Designing an antibody Fv against a Nitrogeniibacter transcriptional regulator

The target is a sugar metabolism transcriptional regulator from Nitrogeniibacter, or possibly one domain of it. Its binding site combines parts of a helix, strands and loops, including the end of the chain.

Target sequence: MLLNRLRDTLKQRERASVQELSLALGMTPDALRAMLDTLERKGRVHKLPAQTNCGDCCKCNPDTLDVYAWSAPR

Starting Fv, heavy and light variable domains: VH: EVQLVQSGAEVKKPGESLKISCKGSGYDFSIYSIGWVRQMPGKGLEWMGIINLYYSDIRYSPSFQGQVTISADKSISTAYLQWSSLKASDTAMYYCARTRLNTYILAFWGQGTLVTVSS VL: DIVMTQSPDSLAVSLGERATINCKSSQSLYDEDWGSNLLAWYQQKPGQPPKLLIYWASTRASGVPDRFSGSGSGTDFTLTISSLQAEDVAVYYCQQTLEAPLTFGQGTKVEIK

In silico complex, binder last:
């Protein structure tokens, strides 16, 4: 159920930050990060490279700026 | 806005080399894939191959393996398709296309590069 | 290699009528990780590059009119134009997006009757 919602969100958006996923799914960042860590170990998601300068965005919690994508098929 | 701009039309003779380009803008070039598609005059679309810029992985259709080289230069957001020795049968329109992230779906297409090879 | 076969090769339809294009793959295009059938449809108007219409068998790409719809699953897929417009004169291609080589169907030419 929640796994399918995460998958569908990332499929549709291509990528999303932990903050964006937290808002979209109604999960706390900590709960969401735990799920993402599990999915990453299973090869279902991966973290995208850090963007360069974050300007005003660098005032945010750095961990909520981590951006994830659903892993490519094959 | 995502844009792919291809190099201009080419008129070449058999045996000559050629490298055509596809420059991406409006997105992070380094995490997407760029596919190449051939369309011979009056014919359908043929998938030639794809370069995944994130993994630096290149895959070719068996029909094009060893016939062309796909490459990219991330520093200038440009993908390339090249021949070491053109044949008349290489006369075609060549398209580059960027995928949706982590898919093989060709979501954004360049305008095409017409390559004419004749003596 | 997954073979993609379209039918018909060409199709003439009166303005405002329904156009139906079929695409068949030599093996199932369903992917459990994506939860989708990995099939795309493209439109190519004369003198223009191809344009993505549909992906994952039934998801309409941004900016594509509602009269275009995709359906089907497994090995059998359909593109439907519910009310053909003059600007829909084009060649339509299906493509499997499951695994390399990412093969296209041979194309279906749609004309006004």
């Amino acid at each position: 159920m929640l796994l399918n919602r995460l998958r569908d969100t990332l499929k549709q958006r291509e990528r999303a930050s932990v903050q964006e996923l937290s808002l979209a799914l109604g999960m706390t960042p900590d709960a969401l990060r735990a799920m993402l860590d599990t999915l990453e170990r299973k090869g279902r998601v991966h973290k995208l490279p850090a963007q360069t300068n974050c300007g005003d965005c660098c005032k945010c919690n750095p961990d909520t700026l981590d951006v994830y994508a659903w892993s490519a098929p094959r | 806005e995502v844009q792919l701009v291809q190099s201009g039309a080419e008129v070449k003779k058999p045996g000559e080399s050629l490298k055509i380009s596809c420059k991406g803008s409006g997105y992070d070039f380094s995490i997407y894939s760029i596919g190449w598609v051939r369309q011979m005059p009056g014919k359908g679309l043929e998938w030639m191959g794809i370069i995944n810029l994130y993994y630096s992985d290149i895959r070719y259709s068996p029909s094009f393996q060893g016939q062309v080289t796909i490459s990219a230069d991330k520093s200038i957001s440009t993908a390339y398709l090249q021949w070491s020795s053109l044949k008349a049968s290489d006369t075609a329109m060549y398209y580059c296309a960027r995928t949706r992230l982590n898919t093989y779906i060709l979501a954004f297409w360049g305008q095409g590069t017409l390559v004419t090879v004749s003596s | 290699d997954i073979v993609m076969t379209q039918s018909p090769d060409s199709l003439a339809v009166s303005l405002g009528e329904r156009a139906t294009i079929n695409c068949k793959s030599s093996q199932s295009l369903y992917d459990e990780d994506w939860g989708s059938n990995l099939l795309a449809w493209y439109q190519q108007k004369p003198g223009q590059p191809p344009k993505l219409l549909i992906y994952w068998a039934s998801t309409r790409a941004s900016g594509v009119p509602d009269r275009f719809s995709g359906s089907g699953s497994g090995t059998d897929f359909t593109l439907t134009i519910s009310s053909l417009q003059a600007e829909d004169v084009a060649v339509y291609y299906c493509q499997q997006t499951l695994e390399a080589p990412l093969t296209f169907g041979q194309g279906t030419k749609v004309e006004i009757k």

Numbering is sequential along each chain and follows no antibody scheme. The starting Fv, the first running best, meets the target around K11 to R15, H46, P49 and W70 to R74. All structures and outcomes here are computed, and none is confirmed by experiment.

Trial 1 makes light-chain D31->Y and W34->K. D31 grazes target P73, while W34 rests against target K11, W70 and P73 and hydrogen-bonds through its backbone to K11. Is the pair beneficial, detrimental or neutral?

Prediction: Detrimental. The variant has no reliable pose. Placing lysine beside target K11 in place of a broad ring may be the cause, but neither substitution is tested alone.

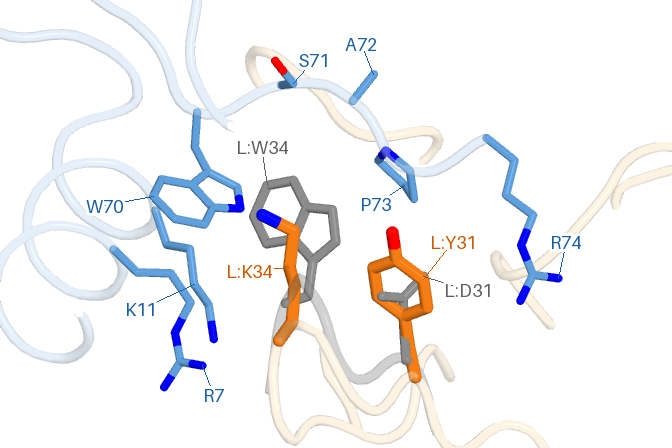
Light-chain W34->K and D31->Y laid onto the earlier pose, with old side chains gray, new ones orange, and target residues, including K11, W70 and P73, blue. Here and below, any dashes link polar atoms that lie close in one sampled model; the text goes by what most predictions agree on, which may be fewer bonds.

Trial 2 makes light-chain E32->L, where the glutamate only brushes target R7. Would you expect a stronger or weaker binder?

Prediction: Neither, and the running best stays. Leucine brushes R7 too, suggesting that this position is too peripheral for its charge to matter much.

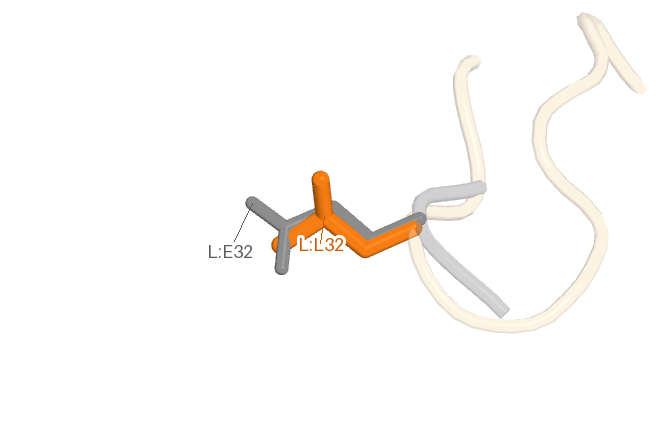
Light-chain E32->L, with no target residue near enough to draw.

Trial 3 makes heavy-chain Y55->N, N102->T and Y104->S. Y55 grazes target H46. N102 hydrogen-bonds to target H46 and the W70 backbone and lies against A72, while Y104 bonds to the target R74 backbone. Is this change neutral for binding?

Prediction: No, it is detrimental. No dependable pose emerges. The shorter side chains may fail to reach their partners, though their effects cannot be separated.

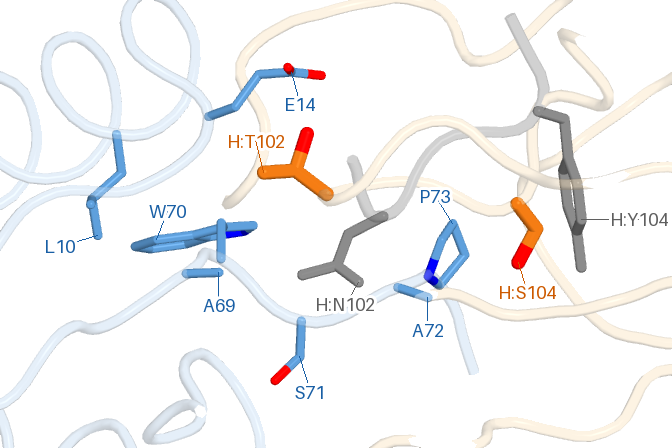
Heavy-chain N102->T and Y104->S near target W70, A72 and P73.

Trial 4 makes heavy-chain Y104->H alone, replacing the tyrosine that bonds to the target R74 backbone. Is this variant worse at binding than the running best?

Prediction: No, they are comparable, and tyrosine stays. Histidine only skims target P73 and R74, and light-chain E99 loses its salt bridge to R74. Neither lost bond appears essential.

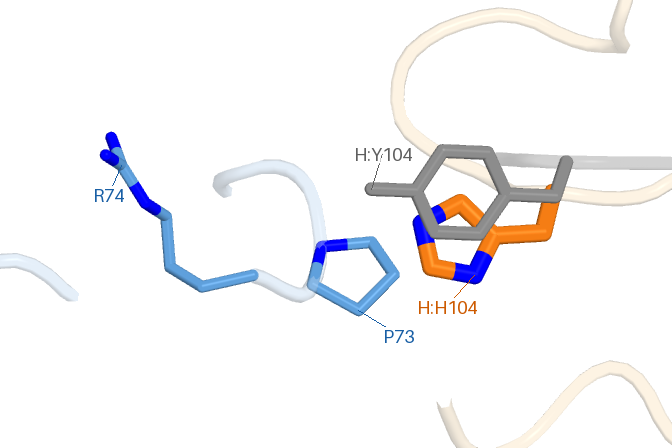
Heavy-chain Y104->H beside target P73 and R74.

Trial 5 makes heavy-chain Y54->L and L101->F. Y54 lies against target P49. L101 contacts target E14 and R15, with a backbone hydrogen bond to E14. Can this variant out-bind the running best?

Prediction: Yes, by a wide margin, and it becomes the running best. L54 still meets P49. F101 loses the backbone bond but keeps both neighbours and reaches target L48. Heavy-chain R100 gains a salt bridge to target E14, heavy-chain Y32 loses its bond to E14, and heavy-chain N102 trades its bond to target H46 for one to the S71 backbone. The larger ring plausibly buries more nonpolar surface, although L54 may share the credit.

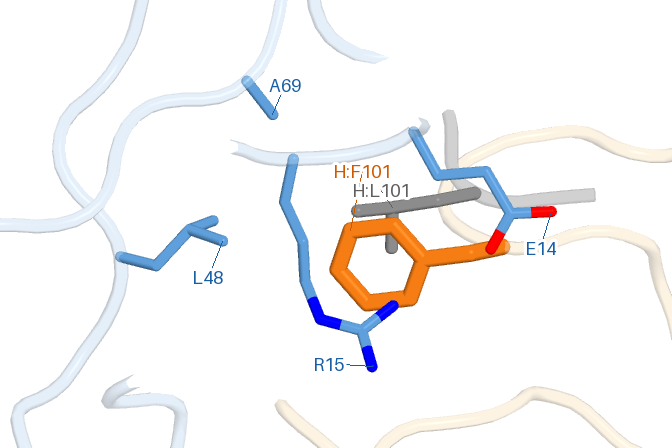
Heavy-chain L101->F among target E14, R15, L48 and A69.

Trial 6 makes light-chain D33->W. The aspartate now forms a salt bridge with target R44 and hydrogen-bonds to target S71 and, through its backbone, W70. Which label fits: beneficial, detrimental or neutral?

Prediction: Detrimental. Tryptophan leans on target G43, R44 and W70 but makes none of those polar bonds, and light-chain D31 loses a salt bridge to target R74. Bulk seems a poor replacement for polar pairing here.

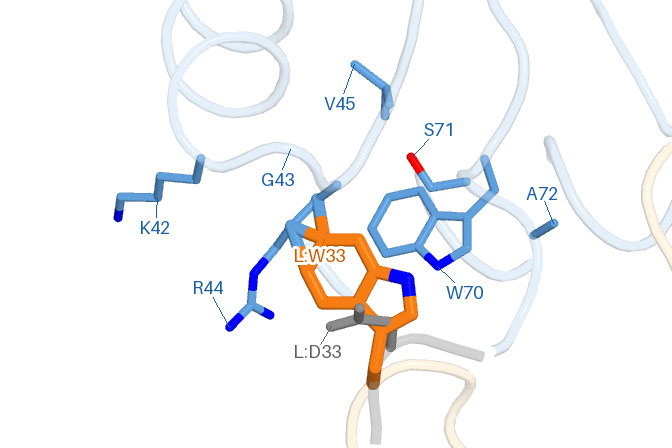
Light-chain D33->W near target G43, R44, W70 and S71.

Trial 7 makes heavy-chain R100->E and Y104->W with light-chain L98->Y. R100 pairs with target E14 and bonds to the target K11 backbone. Y104 lies against target P73 and R74, and L98 against R74. Would binding be stronger or weaker?

Prediction: Much weaker. E100 puts a negative charge close to target E14. W104 keeps both neighbours, Y98 only grazes them, and light-chain E99 loses its bridge to R74. Charge repulsion is the likeliest cause, though it is not isolated.

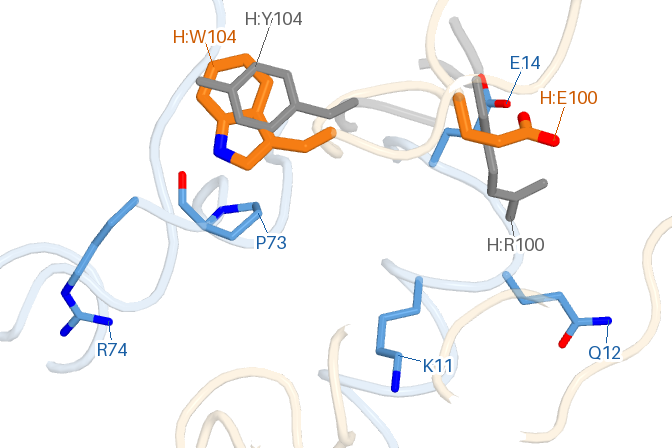
Heavy-chain Y104->W and R100->E with target K11, Q12, E14, P73 and R74.

Trial 8 makes heavy-chain F101->Y, adding a hydroxyl to the ring that contacts target E14, R15 and L48. Is this a neutral change?

Prediction: No, it is detrimental. Tyrosine keeps E14 and L48, reaches target A69 and hydrogen-bonds to target H46, but leaves R15. Heavy-chain R59 also loses its bond to the target R74 backbone. Accommodating the hydroxyl may shift the interface at a cost the new bond cannot repay.

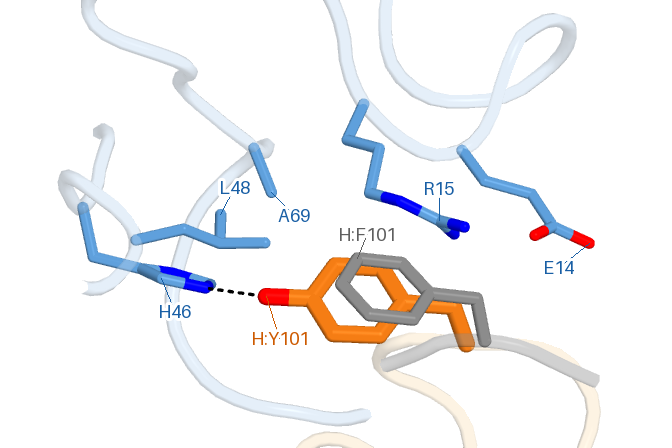
Heavy-chain F101->Y among target E14, R15, H46, L48 and A69.

Trial 9 makes heavy-chain Y55->R, where the tyrosine now rests on target P49. Does the variant bind worse than the running best?

Prediction: No, it binds better and is carried forward. Arginine only brushes target H46 and A72, which hardly explains the gain. The benefit may be indirect, since heavy-chain R100 and Y104 regain hydrogen bonds to the target backbone at Q12 and R74, respectively.

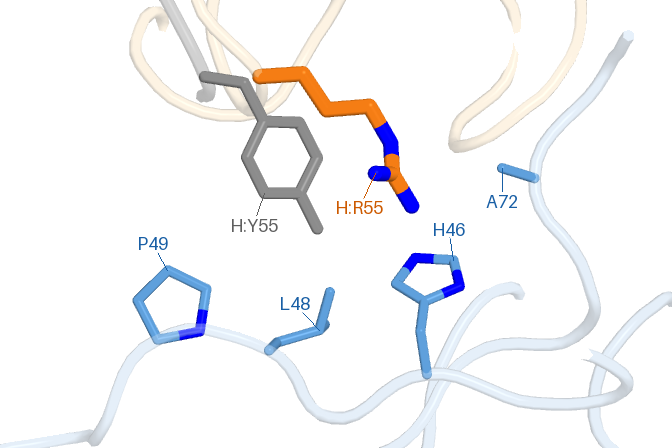
Heavy-chain Y55->R near target H46, L48, P49 and A72.

Trial 10 makes light-chain L98->F, replacing a leucine that lies against target R74. Can it out-bind the running best?

Prediction: No, it ties, and leucine stays. Phenylalanine makes the same contact, while light-chain E99 loses its bridge to R74. The larger side chain seems to offer no net advantage.

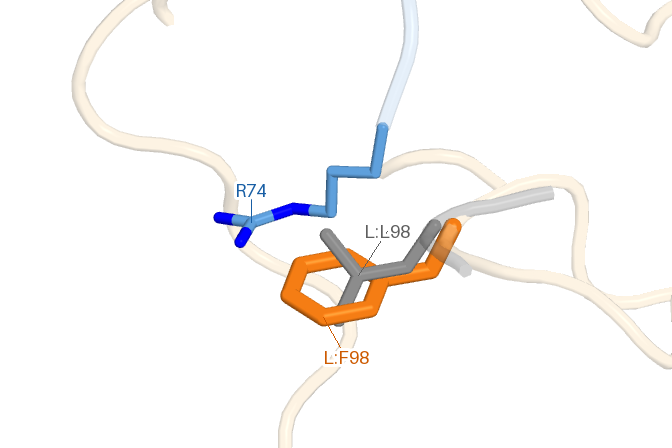
Light-chain L98->F beside target R74.

Trial 11 makes light-chain W56->Q, where the tryptophan presses against target K11. Is this beneficial, detrimental or neutral?

Prediction: Strongly detrimental. Glutamine scarcely reaches K11, and heavy-chain R100 loses its bond to the target Q12 backbone and its packing against target E14. The broad ring probably shelters the lysine's hydrocarbon stem and steadies the neighbouring contacts.

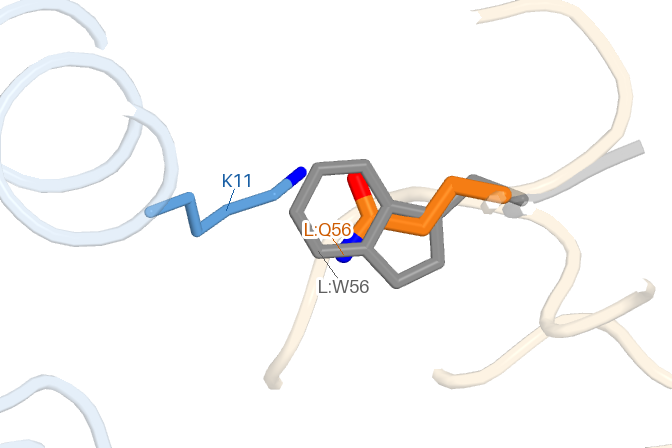
Light-chain W56->Q beside target K11.

Trial 12 makes heavy-chain A107->L with light-chain D33->N and G35->A. A107 has no lasting target contact, D33 bridges to target R44 and bonds to W70 and S71, and G35 grazes target R7 and K11. Is the result a stronger or weaker binder?

Prediction: Stronger, and all three join the running best. N33 replaces the salt bridge with a hydrogen bond to R44 and keeps the other contacts. A35 settles against R7, while L107 still has no lasting contact. The added methyl group and the neutral amide may both help, and an indirect effect of L107 remains possible.

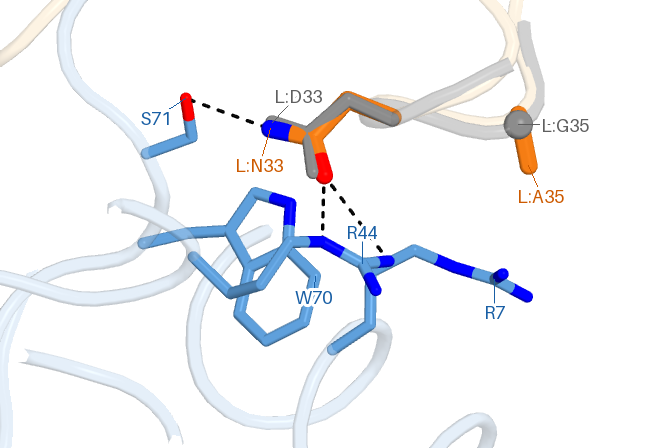
Light-chain D33->N and G35->A with target R7, R44, W70 and S71.

Trial 13 makes heavy-chain R55->K and light-chain S36->G. R55 brushes target H46 and A72, and S36 hydrogen-bonds to target K11. Is the pair neutral for binding?

Prediction: No, it is detrimental. Neither new residue holds a contact. Heavy-chain Y32 loses its bond to target R15, and light-chain D31 its bridge to target R74. Losing the serine hydroxyl is a plausible cause, but the lysine may contribute.

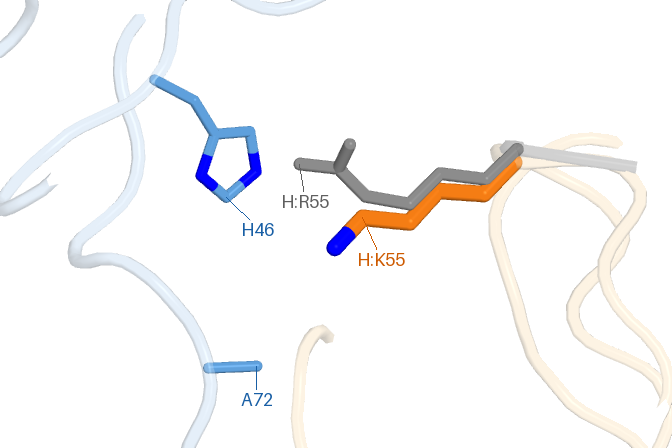
Heavy-chain R55->K near target H46 and A72.

Trial 14 makes heavy-chain F101->L and light-chain N33->D, restoring two starting residues. F101 contacts target E14, R15 and L48, and N33 bonds to target R44, S71 and W70. Is this variant worse at binding than the running best?

Prediction: Yes, worse. L101 recovers its backbone bond to E14 but loses L48. D33 recovers the R44 salt bridge but loses the S71 bond and its packing against W70. Together with trial 5, this suggests that reaching L48 matters, though neither trial isolates it.

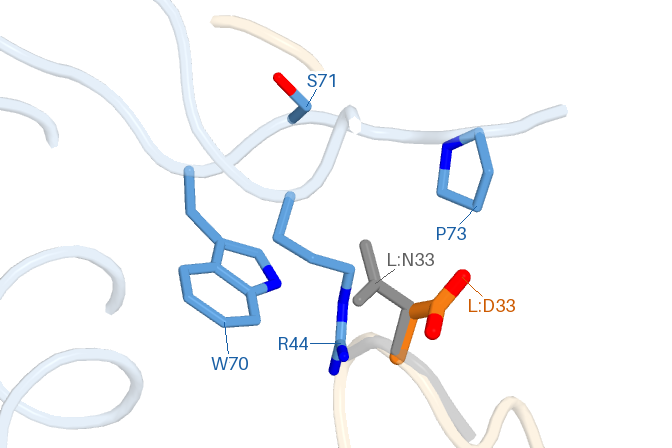
Light-chain N33->D near target R44, W70, S71 and P73.

Trial 15 makes heavy-chain N102->R with light-chain W34->N and E99->D. N102 bonds to the target W70 backbone, W34 rests against target K11 and W70, and E99 bridges to target R74. Can this variant out-bind the running best?

Prediction: No, it falls far short. Its pose is too uncertain to assign contacts. Crowding by the long arginine or loss of the tryptophan ring could be responsible.

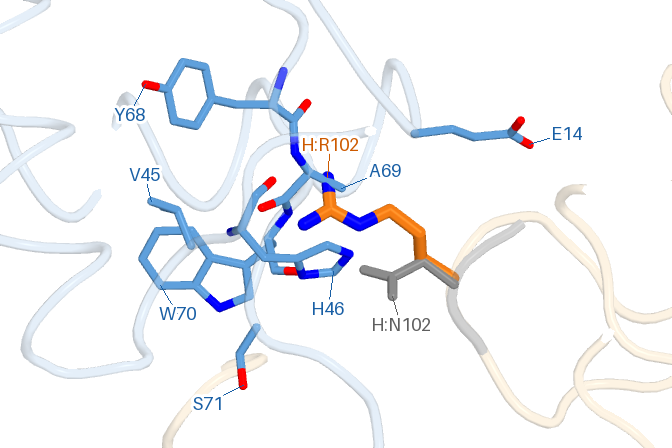
Heavy-chain N102->R laid onto the earlier pose, near target E14, H46, A69 and W70.

Trial 16 makes heavy-chain R55->F and R59->L with light-chain W34->R. R55 brushes target H46 and A72, R59 bonds to the target R74 backbone, and W34 meets target K11 and W70. Is the set beneficial, detrimental or neutral?

Prediction: Strongly detrimental. No trustworthy pose is found, as with every variant lacking light-chain W34. That pattern implicates the tryptophan, although other substitutions always accompany its loss.

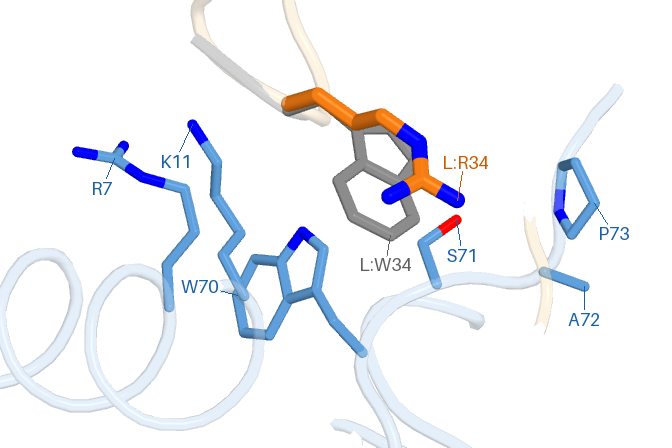
Light-chain W34->R laid onto the earlier pose, near target R7, K11, W70 and P73.

The overall best is the design from trial 12, predicted to bind far better than the start and modelled with a confident interface. It carries heavy-chain Y54->L, Y55->R, L101->F and A107->L, with light-chain D33->N and G35->A.

Final Fv: VH: EVQLVQSGAEVKKPGESLKISCKGSGYDFSIYSIGWVRQMPGKGLEWMGIINLLRSDIRYSPSFQGQVTISADKSISTAYLQWSSLKASDTAMYYCARTRFNTYILLFWGQGTLVTVSS VL: DIVMTQSPDSLAVSLGERATINCKSSQSLYDENWASNLLAWYQQKPGQPPKLLIYWASTRASGVPDRFSGSGSGTDFTLTISSLQAEDVAVYYCQQTLEAPLTFGQGTKVEIK

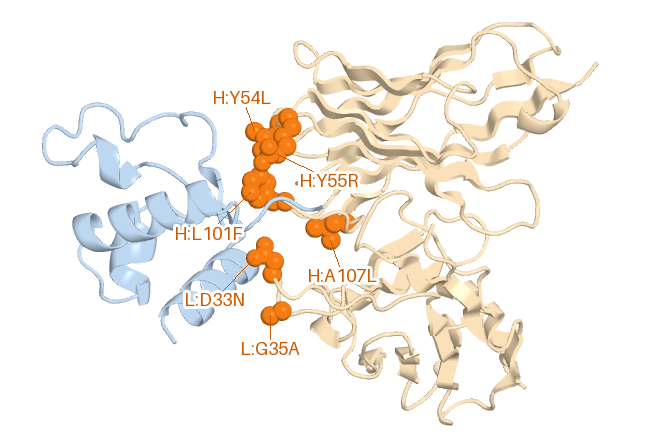
The whole final complex, with the target pale blue, the binder pale orange and side chains that differ from the start as orange spheres.

Around target K11, the predictions favor broad aromatic rings, most clearly light-chain W56 and probably W34, with light-chain S36 supplying a hydrogen bond. At target E14, R15 and L48, they favor a positive charge at heavy-chain 100 and phenylalanine at heavy-chain 101. Near target R44, W70 and S71, they favor a compact polar residue at light-chain 33, with alanine at light-chain 35 possibly helping against target R7. Arginine is preferred at heavy-chain 55 despite little direct contact. Light-chain 32 and 98 and heavy-chain 104 each tolerate the single substitution tried.

The predictions argue against an acid facing target E14, a hydroxyl on the heavy-chain 101 ring, a bulky residue at light-chain 33, and polar replacements for either tryptophan beside target K11.